Residue swaps in an antibody Fv directed at a transposase

Target, a transposase: MQDKASASLRRRRKALLRQLPPLEAVLRGSLIERYKRCGKPGCKCAKGPGHGPKYYLSVSRTGARPQMDYVPQDYQAQVTAYLDNYRRIREILDELCAINRELLHRREAF

Starting Fv, with VH and VL each numbered sequentially: VH: EVQLVESGGGLVQPGGSLRLSCAASGYTSSNYYINWVRQAPGKGLEWMGWINTGSGTTIYADSVKGRFTFSLDTSKSTAYLQMNSLRAEDTAVYYCARSLNLYFFDYWGQGTLVTVSS VL: DIQMTQSPSSLSASVGDRVTITCKASQNIFSFLAWYQQKPGKAPKALIYSASTRVSGVPYRFSGSGSGTDFTLTISSLQPEDFATYYCQQSDPYSTTFGQGTKVEIK

Co-folded model of the target and the binder:
């Protein structure tokens, strides 16, 4: 970052905006794999991993336990795609911030 | 299971028109992207653009802008590619491909051949 | 636009060989690269997305790595069904660019 020309930094900043995914298509969280115990007497799942796997979207909440939303099998691909979009947005925002911090450090116009 | 089936390919003369269909099945969401990708004989893959099945929003590659149009019939879960003013260099196998996030294509149809020749 | 350059354009290998294909982006695409396999007369099939995540049902002998501009697809032990052409791909909402392809042939 420090050894790049300021013009190159501004060109990269502009190019990053084209890489943003559609903001309507985002989810934050993690896919969590779980096995469910059935509770029936004599079922082998009582002594091993439960029946599964089942997937949940775990979303962190400030000051609370994570929210867990069941993800049906036919939703898993799209939930993953929306989580990938969130990660891409975060990476782009981090790089935009890094470029702007370097311009500030140089005392140059944004 | 998600399936995409293209149809409508064939032989057409230069300057002609042709409409391709992409029928989708096996998925209940109405918000995804149908991408059109073509492959000339013996060549690589060329992306042509996409249509969003929820909003109808379209994006076209520069190479086909103005000559090709994407559309939808949501009651039939079918996307269309209208090709006008066809040229010999449009000869290719035409694929439709699904994307959920615009960054990779998880399902592809089998393709339909369009031959533009005198 | 972002250009994707694959290396090599073709290679010959034997069943059981370890095969490595590279793909270089003309600018930073983070980890957002996909790999496809295409057999003659067939549609491409997705193998890897987000640089290293295998698509469901893809054999574990396929792995992807890299970030930024330099990416690699590795087939750890080539099988008879792996002789095909491989493409890398990057996309943004306004453009999709494929590499030119790498043909993997039987030696």

All structures and effects on binding were computed rather than measured, with each mutant judged by a model's score for the interface.

1. The first mutant was VL F32W+Y94N. In the starting design, VL F32 lay against target R88 and VL Y94 against target R18. The mutant was superior by the score and became the incumbent. VL W32 kept R88, reached target Q19 and I92, and hydrogen-bonded to target E91. VL N94 bonded to the backbone of R18, while VH L102 lost target P22. Tryptophan's broader ring and NH donor plausibly helped, although the swaps were not tested separately.

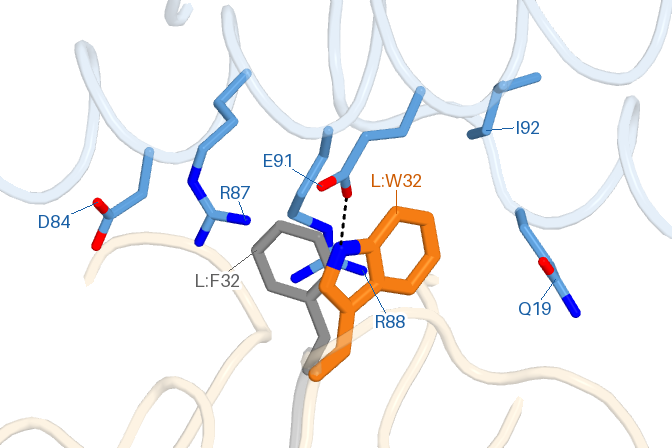
VL F32W, with the old side chain gray, the new one orange, and target residues including Q19, R88, E91 and I92 blue. Only one of the repeated predictions is pictured each time, with dashes for its possible hydrogen bonds; the text goes by what most predictions agree on, which may be fewer bonds.

2. VL W32Q replaced the ring that touched target Q19, R88, E91 and I92. By the score, this mutant was inferior to the incumbent. Glutamine retained only R88, and VL S31 lost its hydrogen bond to target R87, though VH L102 regained target P22. A flexible amide apparently could not stand in for a rigid indole.

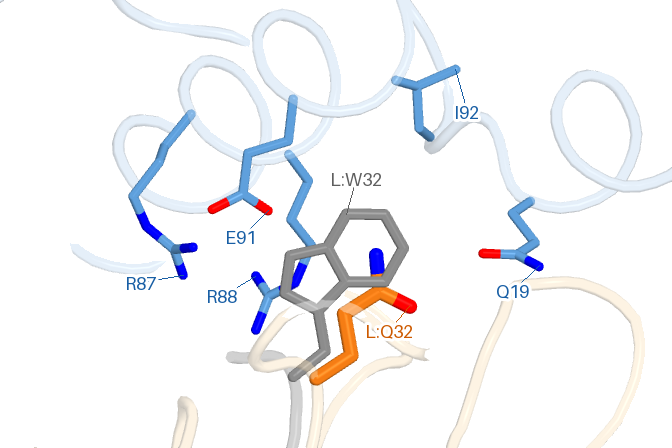
VL W32Q beside target Q19, R87, R88, E91 and I92.

3. VH L100T altered a leucine that rested on target A77. The mutant proved far inferior by the score, and the model could not place it reliably on the target. With no contacts to inspect, one can only infer that the shorter, more polar threonine suited this small nonpolar patch poorly.

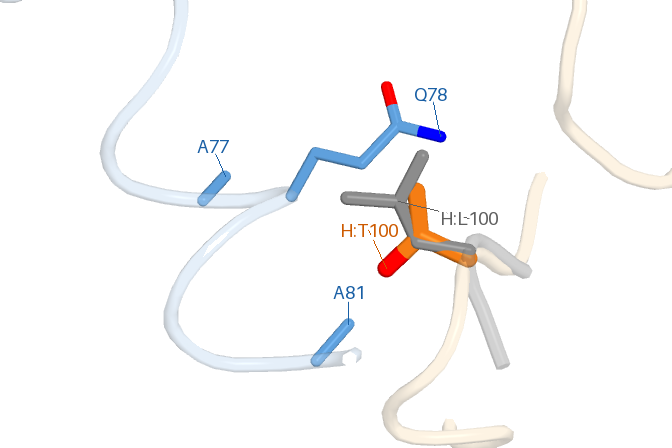
VH L100T laid onto the incumbent's pose, near target A77, Q78 and A81.

4. VL F30H+W32M changed two aromatic residues. VL F30 had touched target L16, E91 and E95, and VL W32 had touched target Q19, R88, E91 and I92. The score rated the pair far inferior, and no dependable complex emerged. Losing nonpolar ring surface and the indole's hydrogen bond was a likely cause, but the share of each swap was unknown.

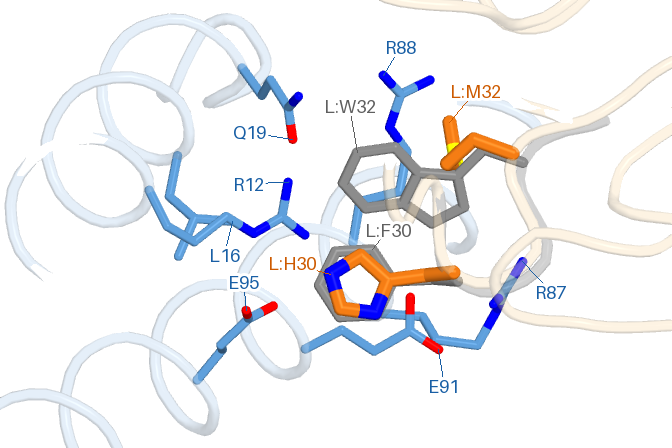
VL F30H+W32M overlaid on the incumbent's pose, with target L16, Q19, R88, E91 and E95.

5. Next came VH N101Q+L102Y. VH N101 sat against target A81 and hydrogen-bonded to its backbone, whereas VH L102 had no lasting contact. This mutant was far inferior by the score. Its placement was uncertain, so the cause remained open: the longer amide may have spoiled a close backbone bond, or tyrosine may have crowded the loop.

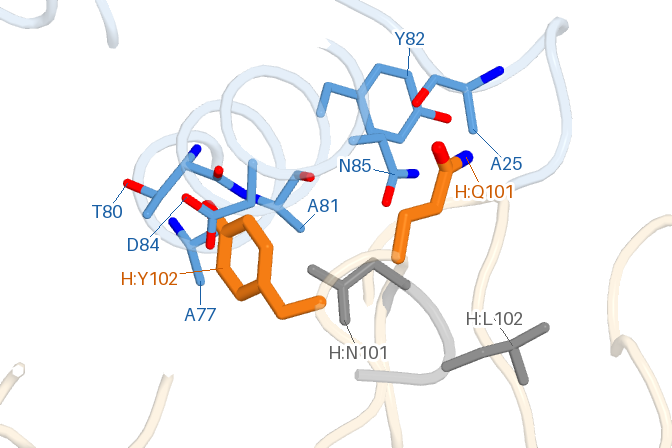
VH N101Q+L102Y laid onto the incumbent's pose, near target A77, A81, D84 and N85.

6. VH L102T changed only the leucine that lacked a steady target partner. The mutant was roughly level by the score, and the incumbent was retained. Threonine found no partner either, suggesting that this side chain contributed little to the interface.

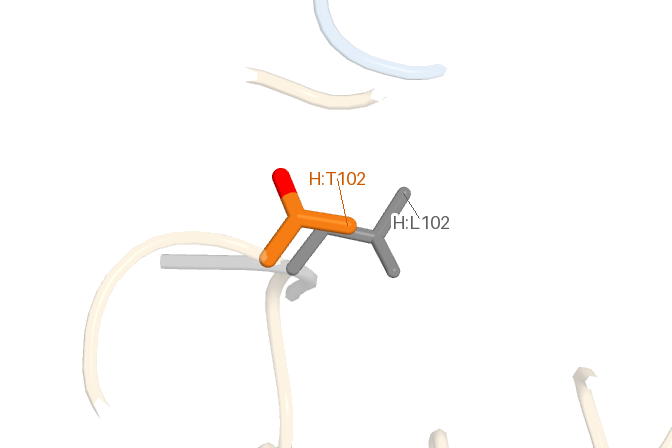
VH L102T, with no target residue near enough to be drawn.

7. In VH N31H + VL W32Y, the old asparagine had bonded through its backbone to target Q78, and the tryptophan had contacted target Q19, R88, E91 and I92. The result was inferior by the score. VH H31 made no persistent contact. VL Y32 lay against R88 and hydrogen-bonded to its backbone and to E91, but missed Q19 and I92. Losses on either chain could have been responsible.

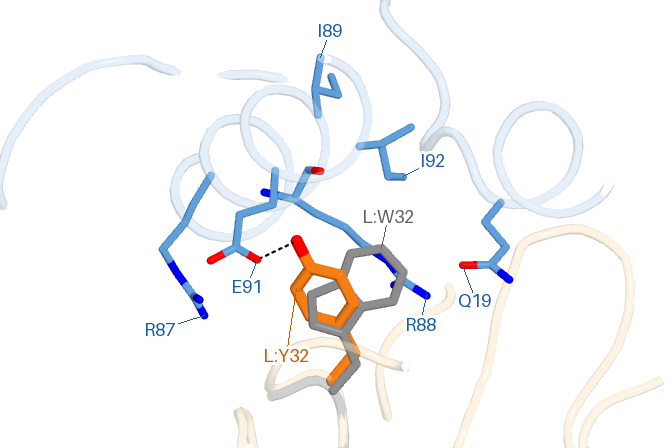
VL W32Y among target Q19, R87, R88, I89, E91 and I92.

8. VH S29A + VL W32Y paired the same tryptophan swap with removal of a hydroxyl that bonded to target Q78. Again the score marked the mutant as inferior. VH A29 only grazed Q78, and VL Y32 repeated its previous contacts. The shared swap suggested that tyrosine covered the site less well than tryptophan, although both mutants also gave up a bond to Q78.

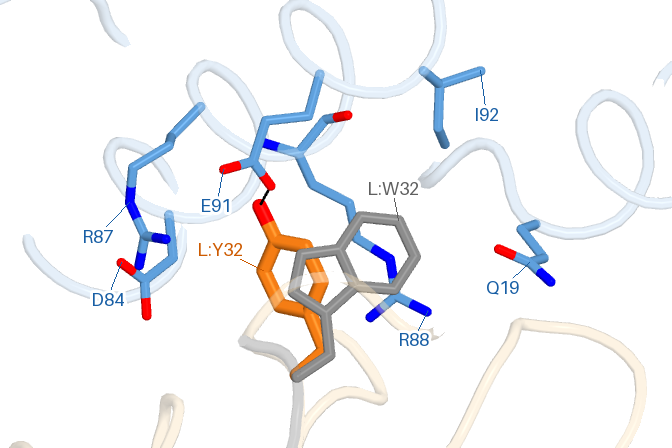
VL W32Y with target Q19, D84, R87, R88, E91 and I92.

9. VL S50Y enlarged a serine that hydrogen-bonded to target R87. Superior by the score, this mutant became the incumbent. The new ring lay against R87 and its hydroxyl bonded to target E91. VL W32 gained target D84 and R87 while leaving I92, VH N101 gained a bond to D84, and VL S31 lost its bond to R87. Tyrosine probably suited the site by offering a flat face to arginine and a donor that could reach glutamate.

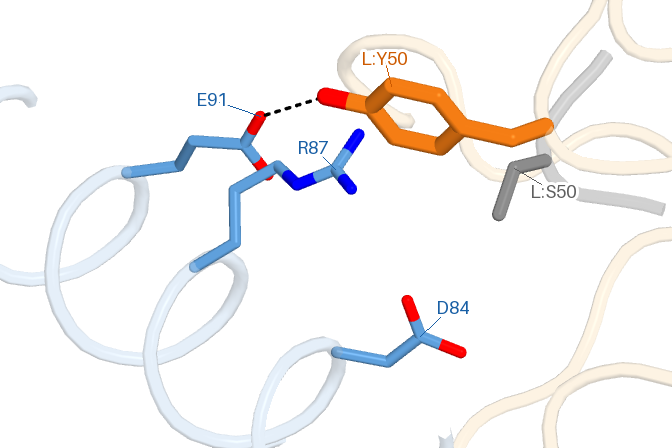
VL S50Y beside target D84, R87 and E91.

10. VL F30L+P93S replaced a phenylalanine touching target L16, E91 and I92 and a proline touching target Q19. By the score it was far inferior, and the model settled on no trustworthy arrangement. Reduced coverage of the target helices or a looser CDR-L3 might explain this, but neither could be confirmed.

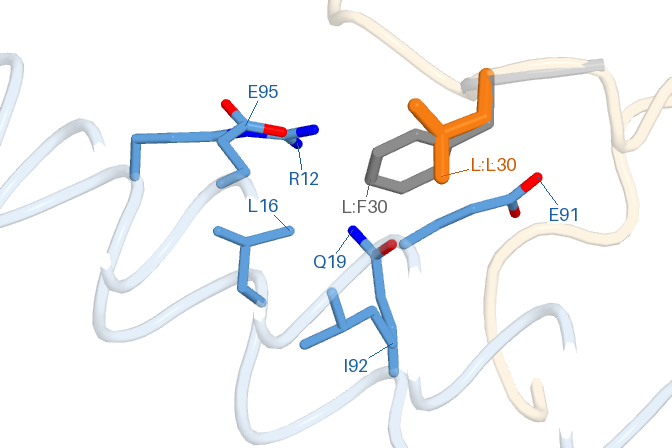
VL F30L overlaid on the incumbent's pose, near target L16, E91, I92 and E95.

11. VL Y50D put an acid in place of the ring that contacted target R87 and bonded to E91. The mutant came out far inferior by the score. The Fv adopted a different pose, in which VL D50 had no stable partner. Aspartate lacked both ring and donor, and repulsion from target E91 and D84 may have outweighed any attraction to R87.

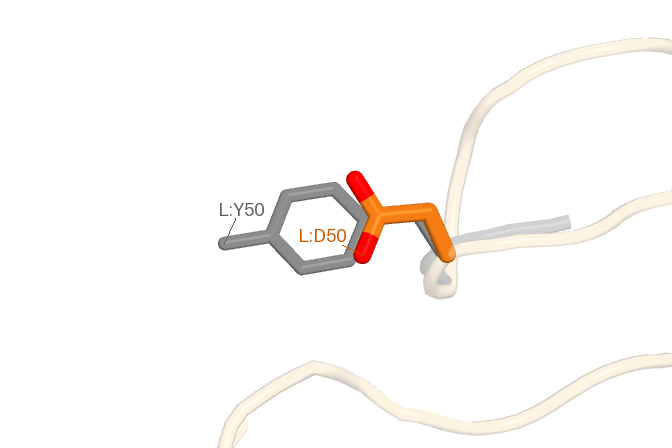
VL Y50D, with the old binder laid onto the new pose and no target residue close enough to draw.

12. VH N31A + VL Q27D changed an asparagine that by now only brushed target Q78 and a glutamine that hydrogen-bonded to target R12. The pair was superior by the score, and both swaps entered the incumbent. VL D27 formed salt bridges with target K4 and R12, while VH A31 remained marginal. VH S30 gained Q78, and VH L100 gained target Q78 and A81. Charge pairing was an appealing explanation, though the VH swap may also have contributed.

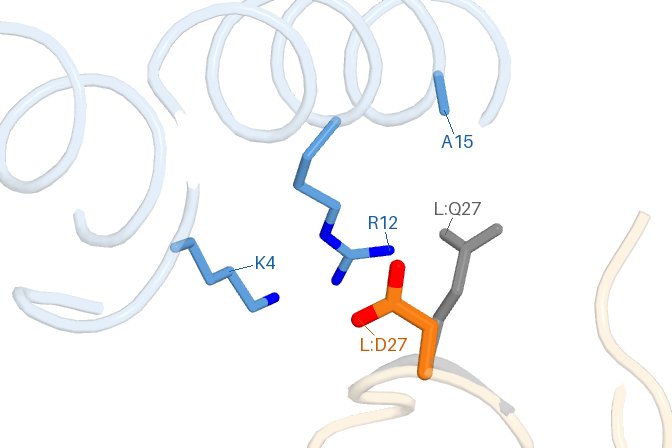
VL Q27D near target K4, R12 and A15.

13. VL D27I exchanged the carboxylate bridging target K4 and R12 for a hydrocarbon. The score placed this mutant as far inferior. Isoleucine merely skimmed target R12 and Q19, and VH L100 lost target Q78 and A81, although VH Y27 and S29 gained bonds to target D74. This single swap supported the inference that the negative charge mattered to predicted binding.

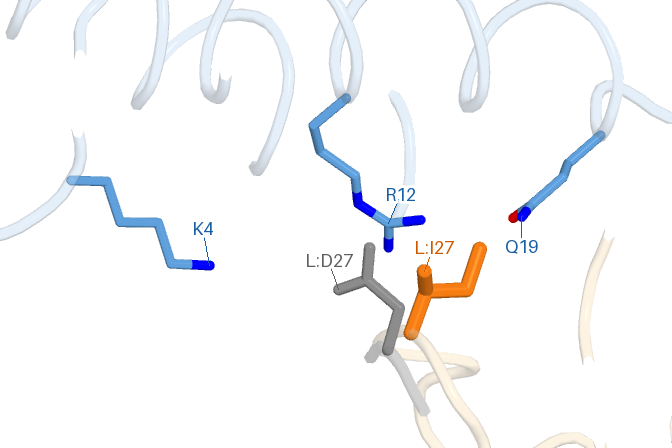
VL D27I near target K4, R12 and Q19.

14. VH S30R + VL P93Y altered a serine resting on target Q78 and a proline resting on target Q19. This combination was inferior by the score. VL Y93 reached target P21 and P22, but VH R30 held no steady contact, and VH L100 lost target Q78 and A81. The losses on the VH side may have outweighed whatever the new ring offered.

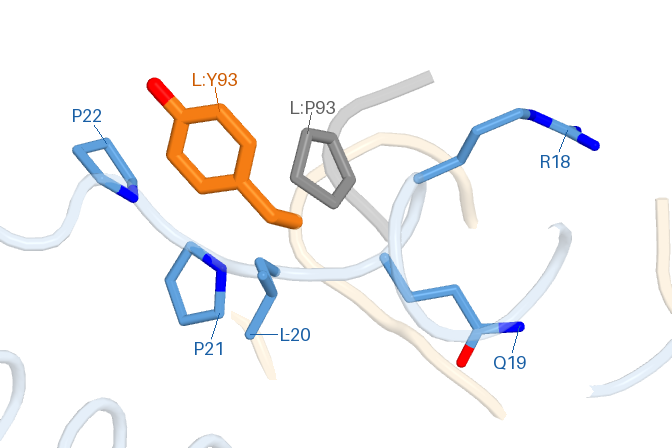
VL P93Y beside target R18, Q19, L20, P21 and P22.

15. In VH L100W + VL Y50Q, the leucine had covered target A77, Q78 and A81, and the tyrosine had engaged target R87 and E91. The outcome was far inferior by the score. The Fv sat differently, with VH W100 against target R88 and VL Q50 scarcely reaching target E95. Excess bulk at the alanine patch, loss of the tyrosine, or both could have displaced it.

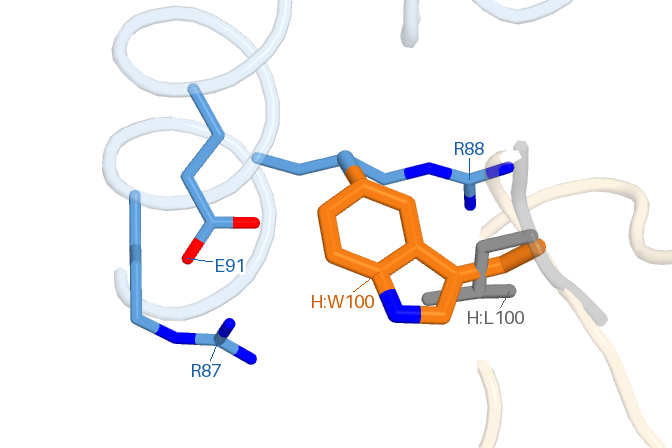
VH L100W with target R87, R88 and E91, the old binder laid onto the new pose.

16. VL W32D removed the indole that lay against target D84, R87 and R88 and bonded to E91. Judged by the score, the mutant was far inferior, and it could not be positioned with confidence. Despite the neighboring arginines, this site seemed to need a broad ring and a donor, and a short acid risked repulsion from D84 and E91.

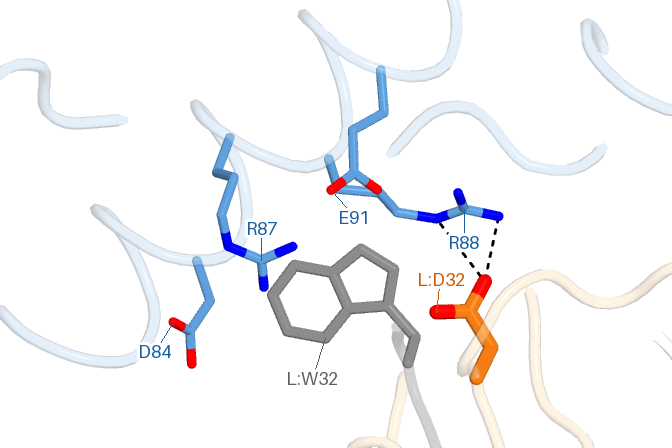
VL W32D with target D84, R87, R88 and E91.

17. VH Y103S + VL P93Y replaced a tyrosine that touched target N85 and R88, hydrogen-bonding to N85, and the proline next to target Q19. The mutant was superior by the score and took over as incumbent. VL Y93 spread across target L20, P21, P22, N85 and R88 and bonded to N85, while VH S103 made only glancing contact. New hydrogen bonds joined VH N101 to the backbone of target A81 and the VH L102 backbone to R88. VL N94 lost its bond to target R18, and VL D27 came near the like-charged target E95. Since VL P93Y had also appeared in the inferior mutant 14, shrinking VH Y103 probably made room for the new ring, although VH S30R clouded that comparison.

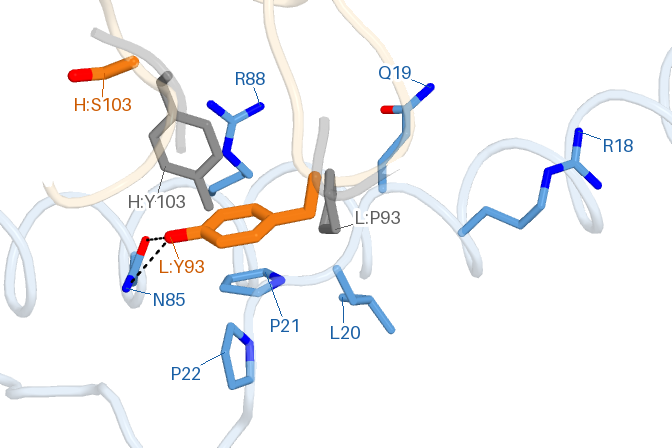
VH Y103S + VL P93Y with target L20, P21, P22, N85 and R88.

Mutant 17 was the best design overall and far superior to the start by the score, with a confidently predicted interface. It carried VH N31A+Y103S and VL Q27D+F32W+S50Y+P93Y+Y94N.

Final Fv: VH: EVQLVESGGGLVQPGGSLRLSCAASGYTSSAYYINWVRQAPGKGLEWMGWINTGSGTTIYADSVKGRFTFSLDTSKSTAYLQMNSLRAEDTAVYYCARSLNLSFFDYWGQGTLVTVSS VL: DIQMTQSPSSLSASVGDRVTITCKASDNIFSWLAWYQQKPGKAPKALIYYASTRVSGVPYRFSGSGSGTDFTLTISSLQPEDFATYYCQQSDYNSTTFGQGTKVEIK

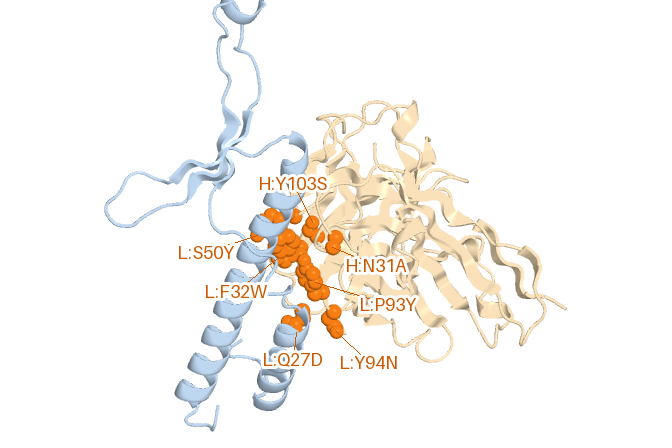
The final complex, with the target pale blue, the binder pale orange, and side chains that differ from the start as orange spheres.

Against this target, the predictions favored aromatic VL side chains along the helical face from target D84 to E95, especially rings that could also donate a hydrogen bond. Tryptophan at VL 32 and tyrosine at VL 50 together covered target R87 and R88, and both bonded to E91. Phenylalanine at VL 30, replaced only in double mutants, covered target L16 and I92. Tyrosine at VL 93 linked the target's L20 to P22 loop with N85, and was favored alongside a small residue at VH 103. The modelled interface also drew on an acid at VL 27 facing target K4 and R12, leucine at VH 100 against target A77 and A81, and asparagine at VH 101 bonding to target A81 and D84.

The predictions disfavored acids at VL 32 or 50, smaller substitutes for VL W32, a nonpolar residue at VL 27, and threonine at VH 100. Paired swaps gave more tentative warnings against replacing VL F30 or enlarging VH L100 or N101.